Q: What chemical problem does this site pose?

A: The target, a DUF1566 domain-containing protein from Pseudomonadota, presents aromatic rings mixed with charged side chains and exposed backbone. A minibinder has to cover the rings while finding partners for the polar groups it takes out of water. Every structure and change in binding described here comes from computation, with no laboratory measurement.

Q: These are the starting sequences.

Target: MQQIRIPPLAEGEIYLCGLVNATGDVTHTILLPAEAEKRLSWPDAMEWAKSLNADLPTRAELVIAFEQHRSQFKEAAYWSNTPDADPEYAGWAWYQIFYDGKNDTSRGYELRARAVRRLTI

Binder: ELHEVLRRVEERLRRSPDDPDQAAAELRAAIGELRRRGIRLGPEDIAELQRRFGSKSREVRRVLRALAQ

Backbone model:
């Protein structure tokens, strides 16, 4: 049986997922213990994650987090790093609701943020 | 009458800012109350609602656009 090995984790880190691209590279996404101390606008949430040398999760990563790591998040909405692709909604970004699993985009909300780091092997 | 309804919606949203579904639900409830009282929303009222709430979410914007129909 072949086993997938995850990279070493620091204290408080949680392995979120591994995604394989079309060329076979694996990107491991690791959930950091940090959460923003208050709700933030999307630009401020992006800057907060950057200040940690980290990123916000992608929309896809937050869906995985809801399905497989729900207990690691508050029962609230969390920002992704994923902008709304519709030109009518420029400056809007996706968020994931952890009490019901719905998602949508917003520009006007201030929401929670958690940070991730990624490692491609 | 519209001013008071908007103030009430804003107050409830301020108390619970982290619940994106609550904004749409509160707005639907407020509109329903206005309709039951026979208070009709004009184009200027709809524009004000879009200004105040139109950036909250796609769902909220969709609710507001439905008022124009």
């Amino acid at each position: 049986m072949q086993q997938i090995r995850i990279p070493p984790l620091a204290e408080g880190e949680i392995y979120l997922c591994g995604l394989v691209n079309a060329t076979g590279d694996v990107t491991h996404t690791i959930l950091l213990p940090a959460e923003a101390e208050k709700r933030l606008s999307w630009p401020d949430a992006m800057e907060w994650a950057k200040s940690l040398n980290a990123d916000l999760p992608t929309r896809a990563e937050l869906v995985i987090a809801f399905e497989q790591h729900r207990s690691q998040f508050k029962e609230a909405a969390y920002w992704s790093n994923t902008p709304d692709a519709d030109p009518e909604y420029a400056g809007w970004a996706w968020y994931q609701i952890f009490y019901d699993g719905k998602n949508d985009t917003s520009r006007g909300y201030e929401l929670r943020a958690r940070a991730v780091r990624r490692l491609t092997i | 009458e519209l001013h008071e309804v908007l103030r009430r919606v804003e107050e409830r949203l301020r108390r619970s800012p982290d619940d994106p579904d609550q904004a749409a639900a509160e707005l639907r409830a407020a509109i329903g109350e206005l309709r039951r009282r026979g208070i009709r929303l004009g184009p200027e009222d709809i524009a004000e609602l879009q200004r105040r709430f139109g950036s909250k979410s796609r769902e909220v914007r969709r609710v507001l656009r439905a008022l124009a129909q």

What do P17Q and K56F do to the binder?

A: Pro17, in the loop after helix 1, has no steady contact. Lys56, in helix 3, lies against target Tyr109 and hydrogen-bonds through backbone to target Ser106. Predicted affinity decreases, so the start remains the running best. The mutant has no reliable placement, and neither mutation can be blamed alone.

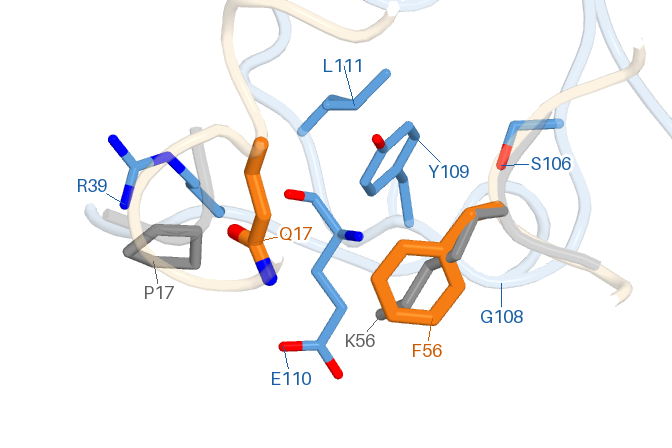
K56F and P17Q near target Arg39, Ser106 and Tyr109, with old side chains gray, new ones orange and target residues blue. Throughout, dashed lines are the polar contacts of just the one model drawn; the text follows the consensus of the predictions, so the two can differ.

Q: What about P20I with S55G?

A: Pro20, in helix 2, nestles among target Ala77, Tyr95, Ile97 and Tyr109. Ser55, in helix 3, bonds backbone to backbone with target Arg107 and Gly108. The modelled interaction gets much weaker, and the docking is uncertain. Isoleucine may fit poorly where the compact proline ring sat, though glycine could also contribute.

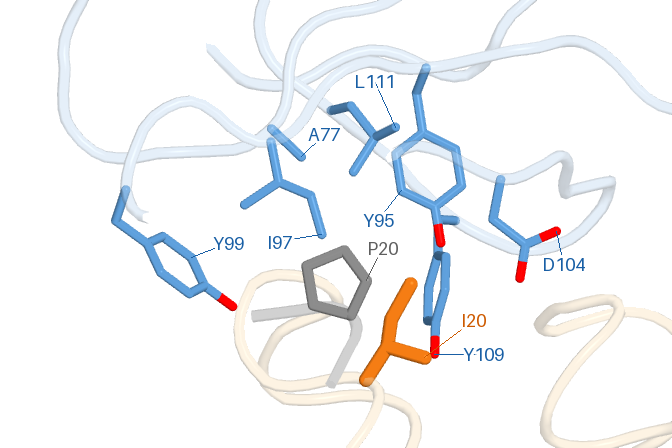
P20I among target Ala77, Tyr95, Ile97 and Tyr109.

Q: And S55Q with S57I?

A: Ser55 makes those backbone bonds, while Ser57, in the loop before helix 4, grazes target Trp92, Tyr95, Asp104, Thr105 and Tyr109. This mutant ranks far lower and finds no dependable position. Larger side chains may crowd a spot where the backbones approach closely.

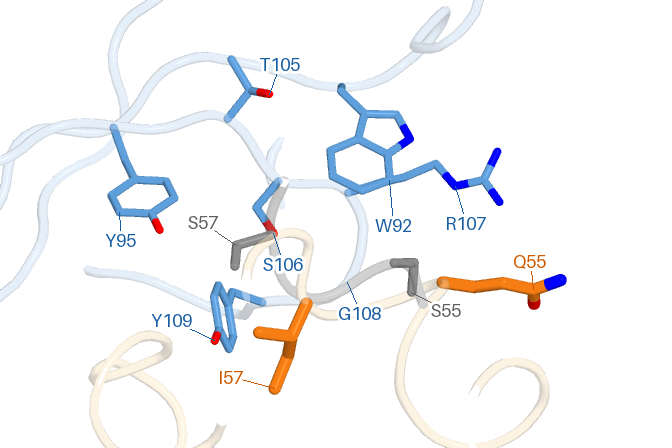
S55Q and S57I laid onto the earlier design's pose, near target Trp92, Tyr95 and Arg107.

Q: How does K56F fare alongside E59R?

A: Lys56 rests on target Tyr109, and Glu59, in helix 4, has a backbone hydrogen bond to target Asp104. Predicted affinity increases greatly, making this the running best. Phe56 keeps the lysine's contacts. Arg59 keeps the backbone bond, adds a salt bridge to Asp104 and hydrogen-bonds to the backbone of target Asn103.

Elsewhere, binder Leu13 and Pro17 reach target Tyr109, while some contacts of binder Asp18, Asp19 and Pro20 lapse. Replacing an acid with a base beside Asp104 plausibly helps, as may pairing aromatic rings, but their shares are unknown.

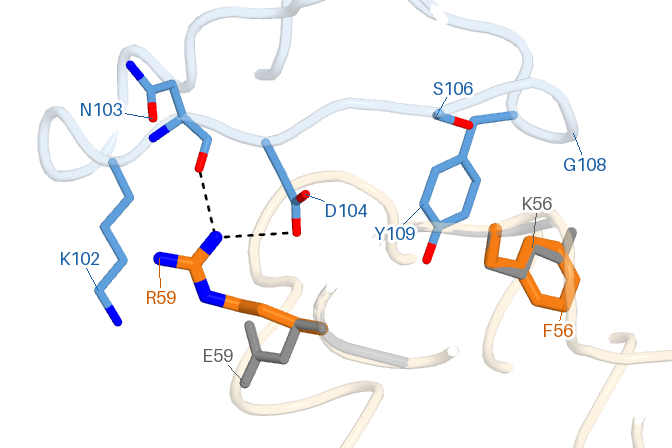
K56F and E59R beside target Asn103, Asp104 and Tyr109.

Q: On that new background, what follows from P17Q and R58G?

A: Pro17 now touches target Tyr109 and Leu111. Arg58, in helix 4, forms salt bridges with target Asp84 and Asp86, leans on Tyr89 and makes backbone bonds to Asp104 and Thr105. The mutant is expected to be a weaker binder. Gln17 keeps the proline's partners and adds target Arg39, but Gly58 retains only the backbone bonds. Losing the arginine's charge pairing is the likely cost.

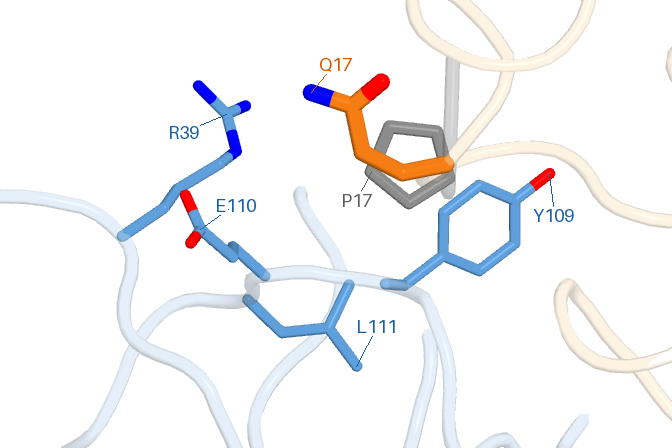
P17Q beside target Arg39, Tyr109 and Leu111.

Q: What happens with S57Q and R61K?

A: Ser57 sits against target Asp104, and Arg61, in helix 4, lies on target Tyr89 and Trp92. Predicted affinity decreases sharply, with no trustworthy arrangement. Lysine keeps the charge but lacks the flat guanidinium group that suits aromatic faces, and glutamine may be too long for position 57.

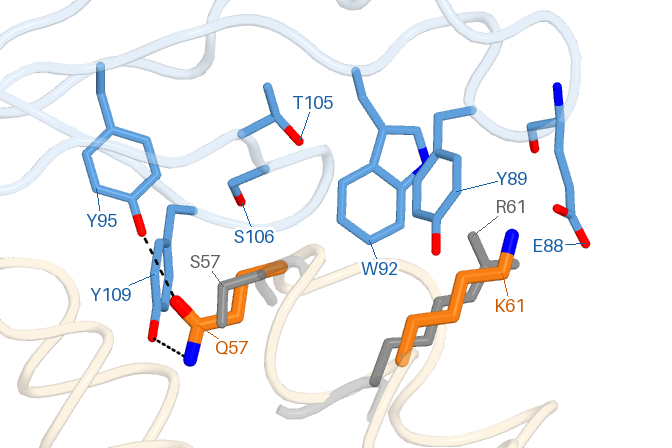
S57Q and R61K near target Glu88, Tyr89, Trp92 and Tyr95.

Q: Suppose S55G and R58G come together?

A: Ser55 has backbone bonds to target Ser106, Arg107 and Gly108, and Arg58 pairs with target Asp84 and Asp86. The modelled interaction gets far weaker, and the binder's position is unresolved. Besides removing the arginine's charge, the glycines may leave this segment too flexible.

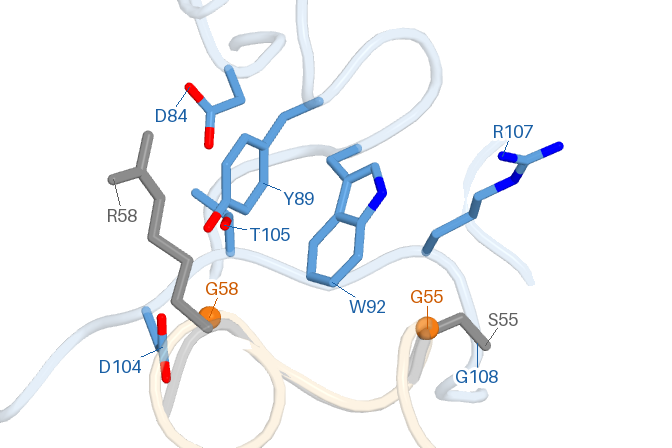
R58G and S55G near target Asp84, Tyr89, Arg107 and Gly108.

Q: And S55G with D18P?

A: Asp18, in the first loop, touches target Ala76 and hydrogen-bonds to the backbone of Ala77. Ser55 meets the backbone around target Arg107. This mutant ranks much lower. Gly55 preserves the serine's bonds, while Pro18 contacts target Ala77, Tyr99, Tyr109 and Leu111. Binder Leu13 and Arg58 lose their backbone bonds to the target, suggesting that proline reshapes the loop and shifts the binder.

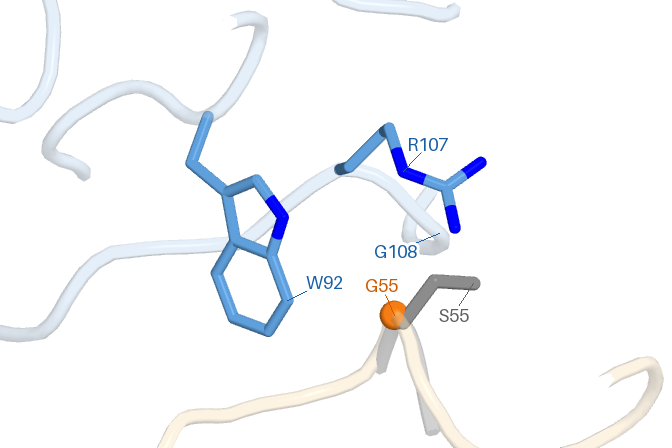
S55G beside target Trp92, Arg107 and Gly108.

Q: What comes of P17G and G54E?

A: Pro17 rests on target Tyr109 and Leu111, and Gly54, in helix 3, just brushes target Trp92. A much weaker binder is expected, with no settled docking. Glycine gives up the proline's surface, and glutamate may put bulk and charge too near the tryptophan.

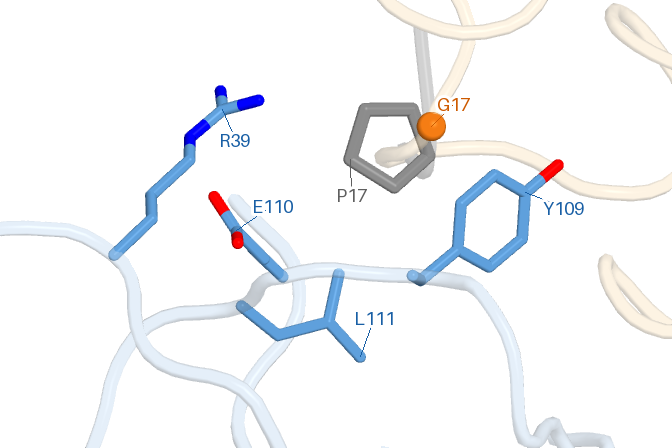
P17G near target Arg39, Tyr109 and Leu111.

Q: How about F56Y with R59L?

A: Phe56 lies against target Tyr109, and Arg59 engages target Asn103 and Asp104. Predicted affinity decreases steeply, and no placement is convincing. Leucine cannot supply the arginine's salt bridge or side-chain hydrogen bond. That may be enough, so the effect of tyrosine's hydroxyl stays open.

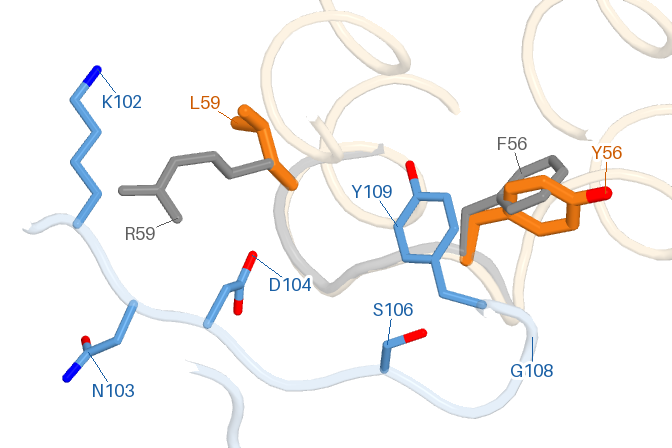
F56Y and R59L near target Asn103, Asp104 and Tyr109.

Q: What do D19Q and S55A change?

A: Asp19, in the first loop, only skims target Lys102, and Ser55 bonds to target Ser106, Arg107 and Gly108. The modelled interaction gets weaker. Gln19 lightly touches target Tyr99, and Ala55 keeps the bonds to Arg107 and Gly108 but not Ser106. Removing a negative charge near Lys102 might matter, but these small differences give no clear explanation.

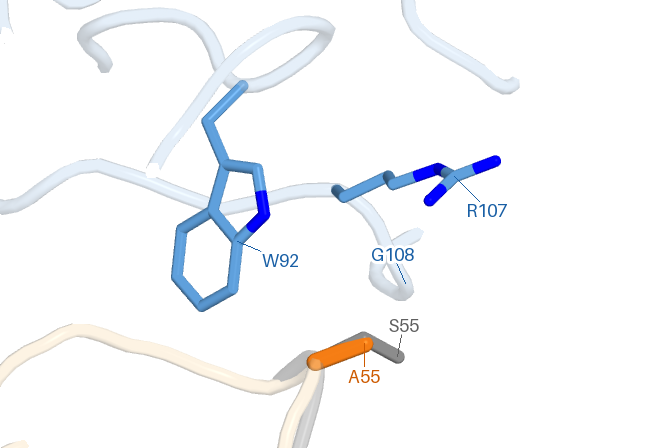
S55A beside target Trp92, Arg107 and Gly108.

Q: Where does D18P with R58E land?

A: Asp18 contacts target Ala76 and Ala77, and Arg58 bridges target Asp84 and Asp86. The mutant ranks far lower and cannot be placed with confidence. Glutamate would probably be repelled by those aspartates, and proline may again distort the loop.

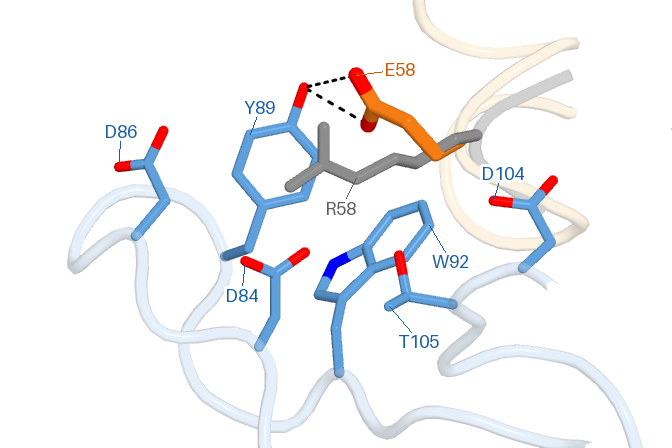
R58E near target Asp84, Asp86 and Tyr89.

Q: What about L13V with S55G?

A: Leu13, in helix 1, has a backbone hydrogen bond to target Tyr109, and Ser55 bonds to target Ser106, Arg107 and Gly108. Predicted affinity increases, and both mutations enter the running best. Val13 keeps its bond, and Gly55 keeps all but the one to Ser106. The contacts do not explain the gain. Glycine is evidently tolerated here, so its earlier partners probably contributed to those losses.

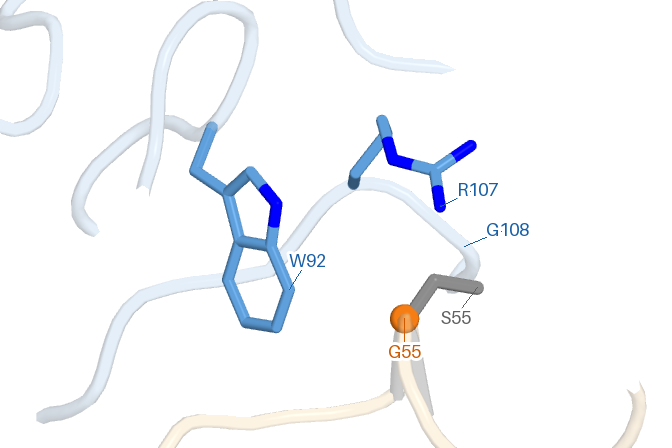
S55G near target Trp92, Arg107 and Gly108.

Q: From there, how do A23E and F56L fare?

A: Ala23, in helix 2, grazes target Tyr109, the ring that Phe56 lies against. The modelled interaction gets much weaker, leaving the docking in doubt. Leucine is hydrophobic but has no flat ring, and glutamate may intrude on the same tyrosine.

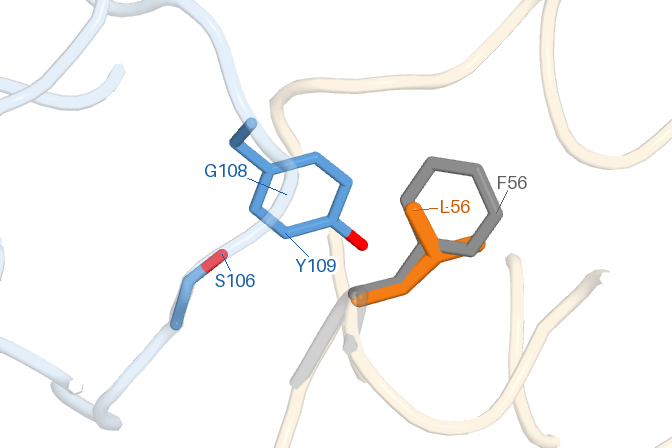
F56L beside target Ser106, Gly108 and Tyr109.

Q: And F56K with S57A?

A: Phe56 contacts target Ser106 and Tyr109, and Ser57 touches target Asp104. This is expected to be a far weaker binder. The restored Lys56 has the same partners, but Ala57 only brushes its surroundings. Binder Asp18 loses a salt bridge to target Arg39, and binder Arg58 its backbone bond to Asp104. Either the ring or the serine may help seat the binder.

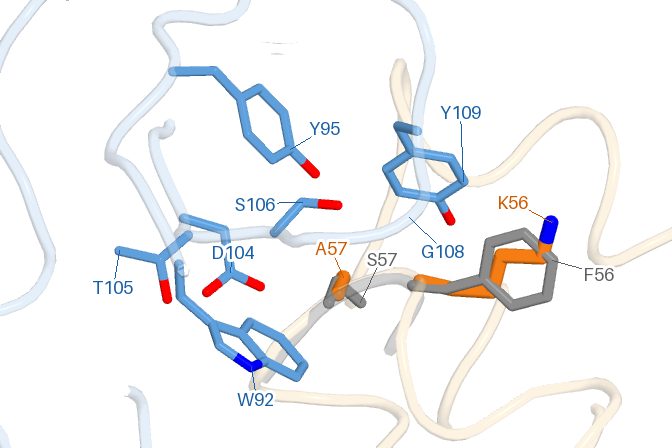
F56K and S57A near target Asp104, Ser106 and Tyr109.

Q: What is the result of S57T and R58S?

A: Ser57 adjoins target Asp104, and Arg58 reaches target Asp84, Asp86 and Tyr89. Predicted affinity decreases greatly. Thr57 contacts target Tyr109 instead, and binder Arg59 loses its backbone bond to Asp104. Ser58 still touches Tyr89 and adds a hydrogen bond to Asp104, which seems a poor substitute for the salt bridges.

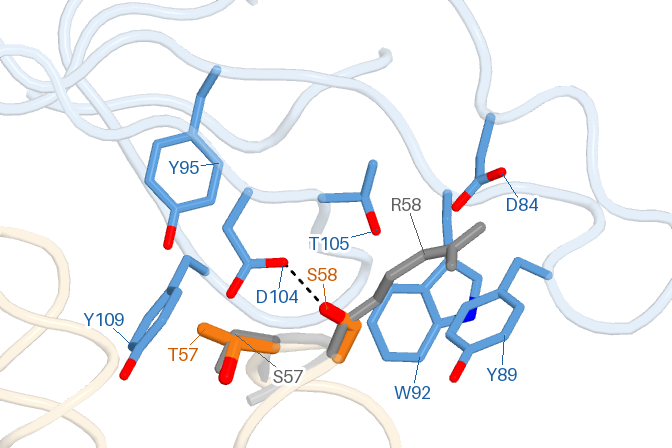
R58S and S57T near target Asp84, Tyr89, Asp104 and Tyr109.

Q: How do D18Q and F56R do?

A: Asp18 pairs with target Arg39 and contacts Ala76 and Ala77, while Phe56 rests on target Tyr109. The mutant ranks much lower, with no reliable bound arrangement. Glutamine cannot form the salt bridge, and arginine, like lysine, may be a poor replacement for the ring.

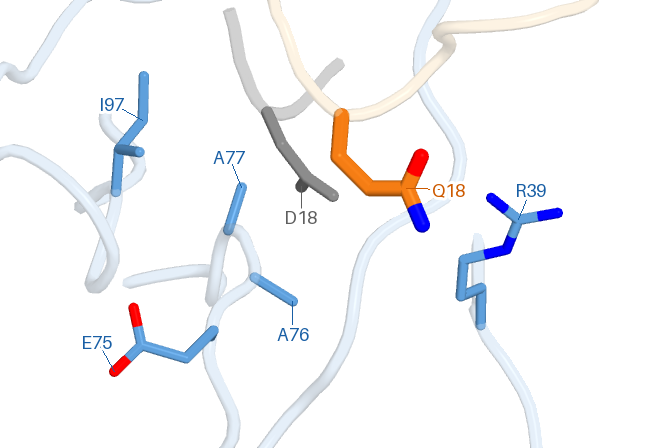
D18Q near target Arg39, Ala76 and Ala77.

Q: What about P17Q with A68E?

A: Pro17 touches target Tyr109 and Leu111, and Ala68, in helix 4, has no lasting target contact. The modelled interaction gets stronger, and this becomes the running best. Gln17 adds contact with target Arg39, and binder Arg61 gains a salt bridge to target Glu88. Glu68 stays clear of the target, so any effect is probably indirect. P17Q also appeared in lower-ranking mutants, so its value may depend on context.

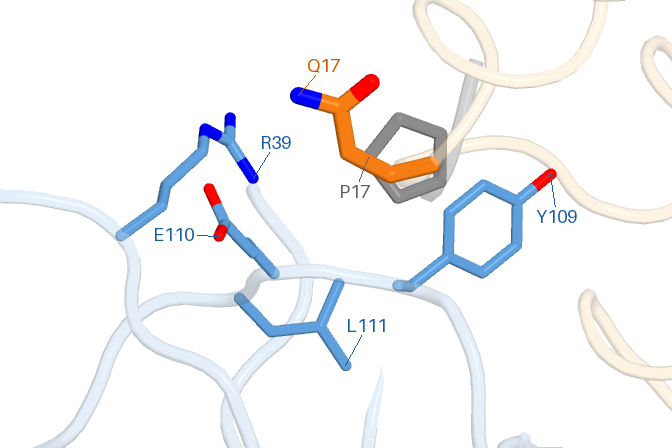
P17Q beside target Arg39, Tyr109 and Leu111.

Q: Which design is best overall?

A: That one, carrying L13V, P17Q, S55G, K56F, E59R and A68E. It ranks far higher than the start, and its interface is predicted with confidence.

Final binder: ELHEVLRRVEERVRRSQDDPDQAAAELRAAIGELRRRGIRLGPEDIAELQRRFGGFSRRVRRVLRALEQ

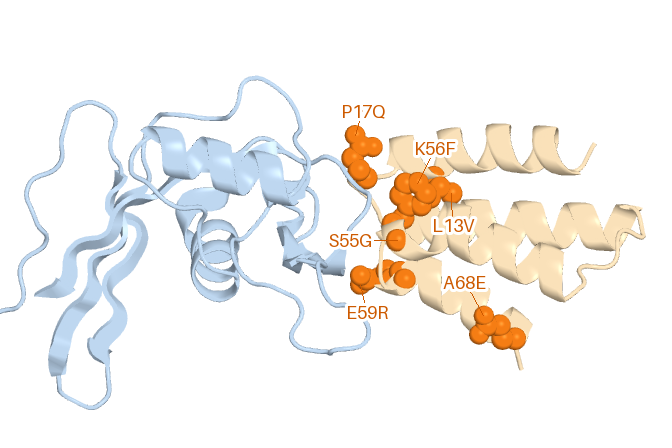
The whole final complex, with the target pale blue, the binder pale orange and side chains that differ from the start as orange spheres.

Q: What does this target want from a binder?

A: The predictions favor a positively charged face on helix 4: Arg58 for target Asp84 and Asp86, Arg59 for target Asp104, and Arg61 for target Tyr89, Trp92 and Glu88, which binder Arg65 also reaches. They favor Phe56 against target Tyr109 and small residues at binder positions 54, 55 and 57, where the backbones come close.

Around the first loop, they favor binder Asp18 and Asp21 opposite target Arg39 and Lys102, a compact Pro20 against target Ile97, and glutamine or proline at 17 against target Tyr109 and Leu111.

They disfavor removing or reversing the charges at 58 and 59, bulk at 57, proline at 18 and nonaromatic residues at 56. Because the mutations came in pairs, each of these preferences is an inference.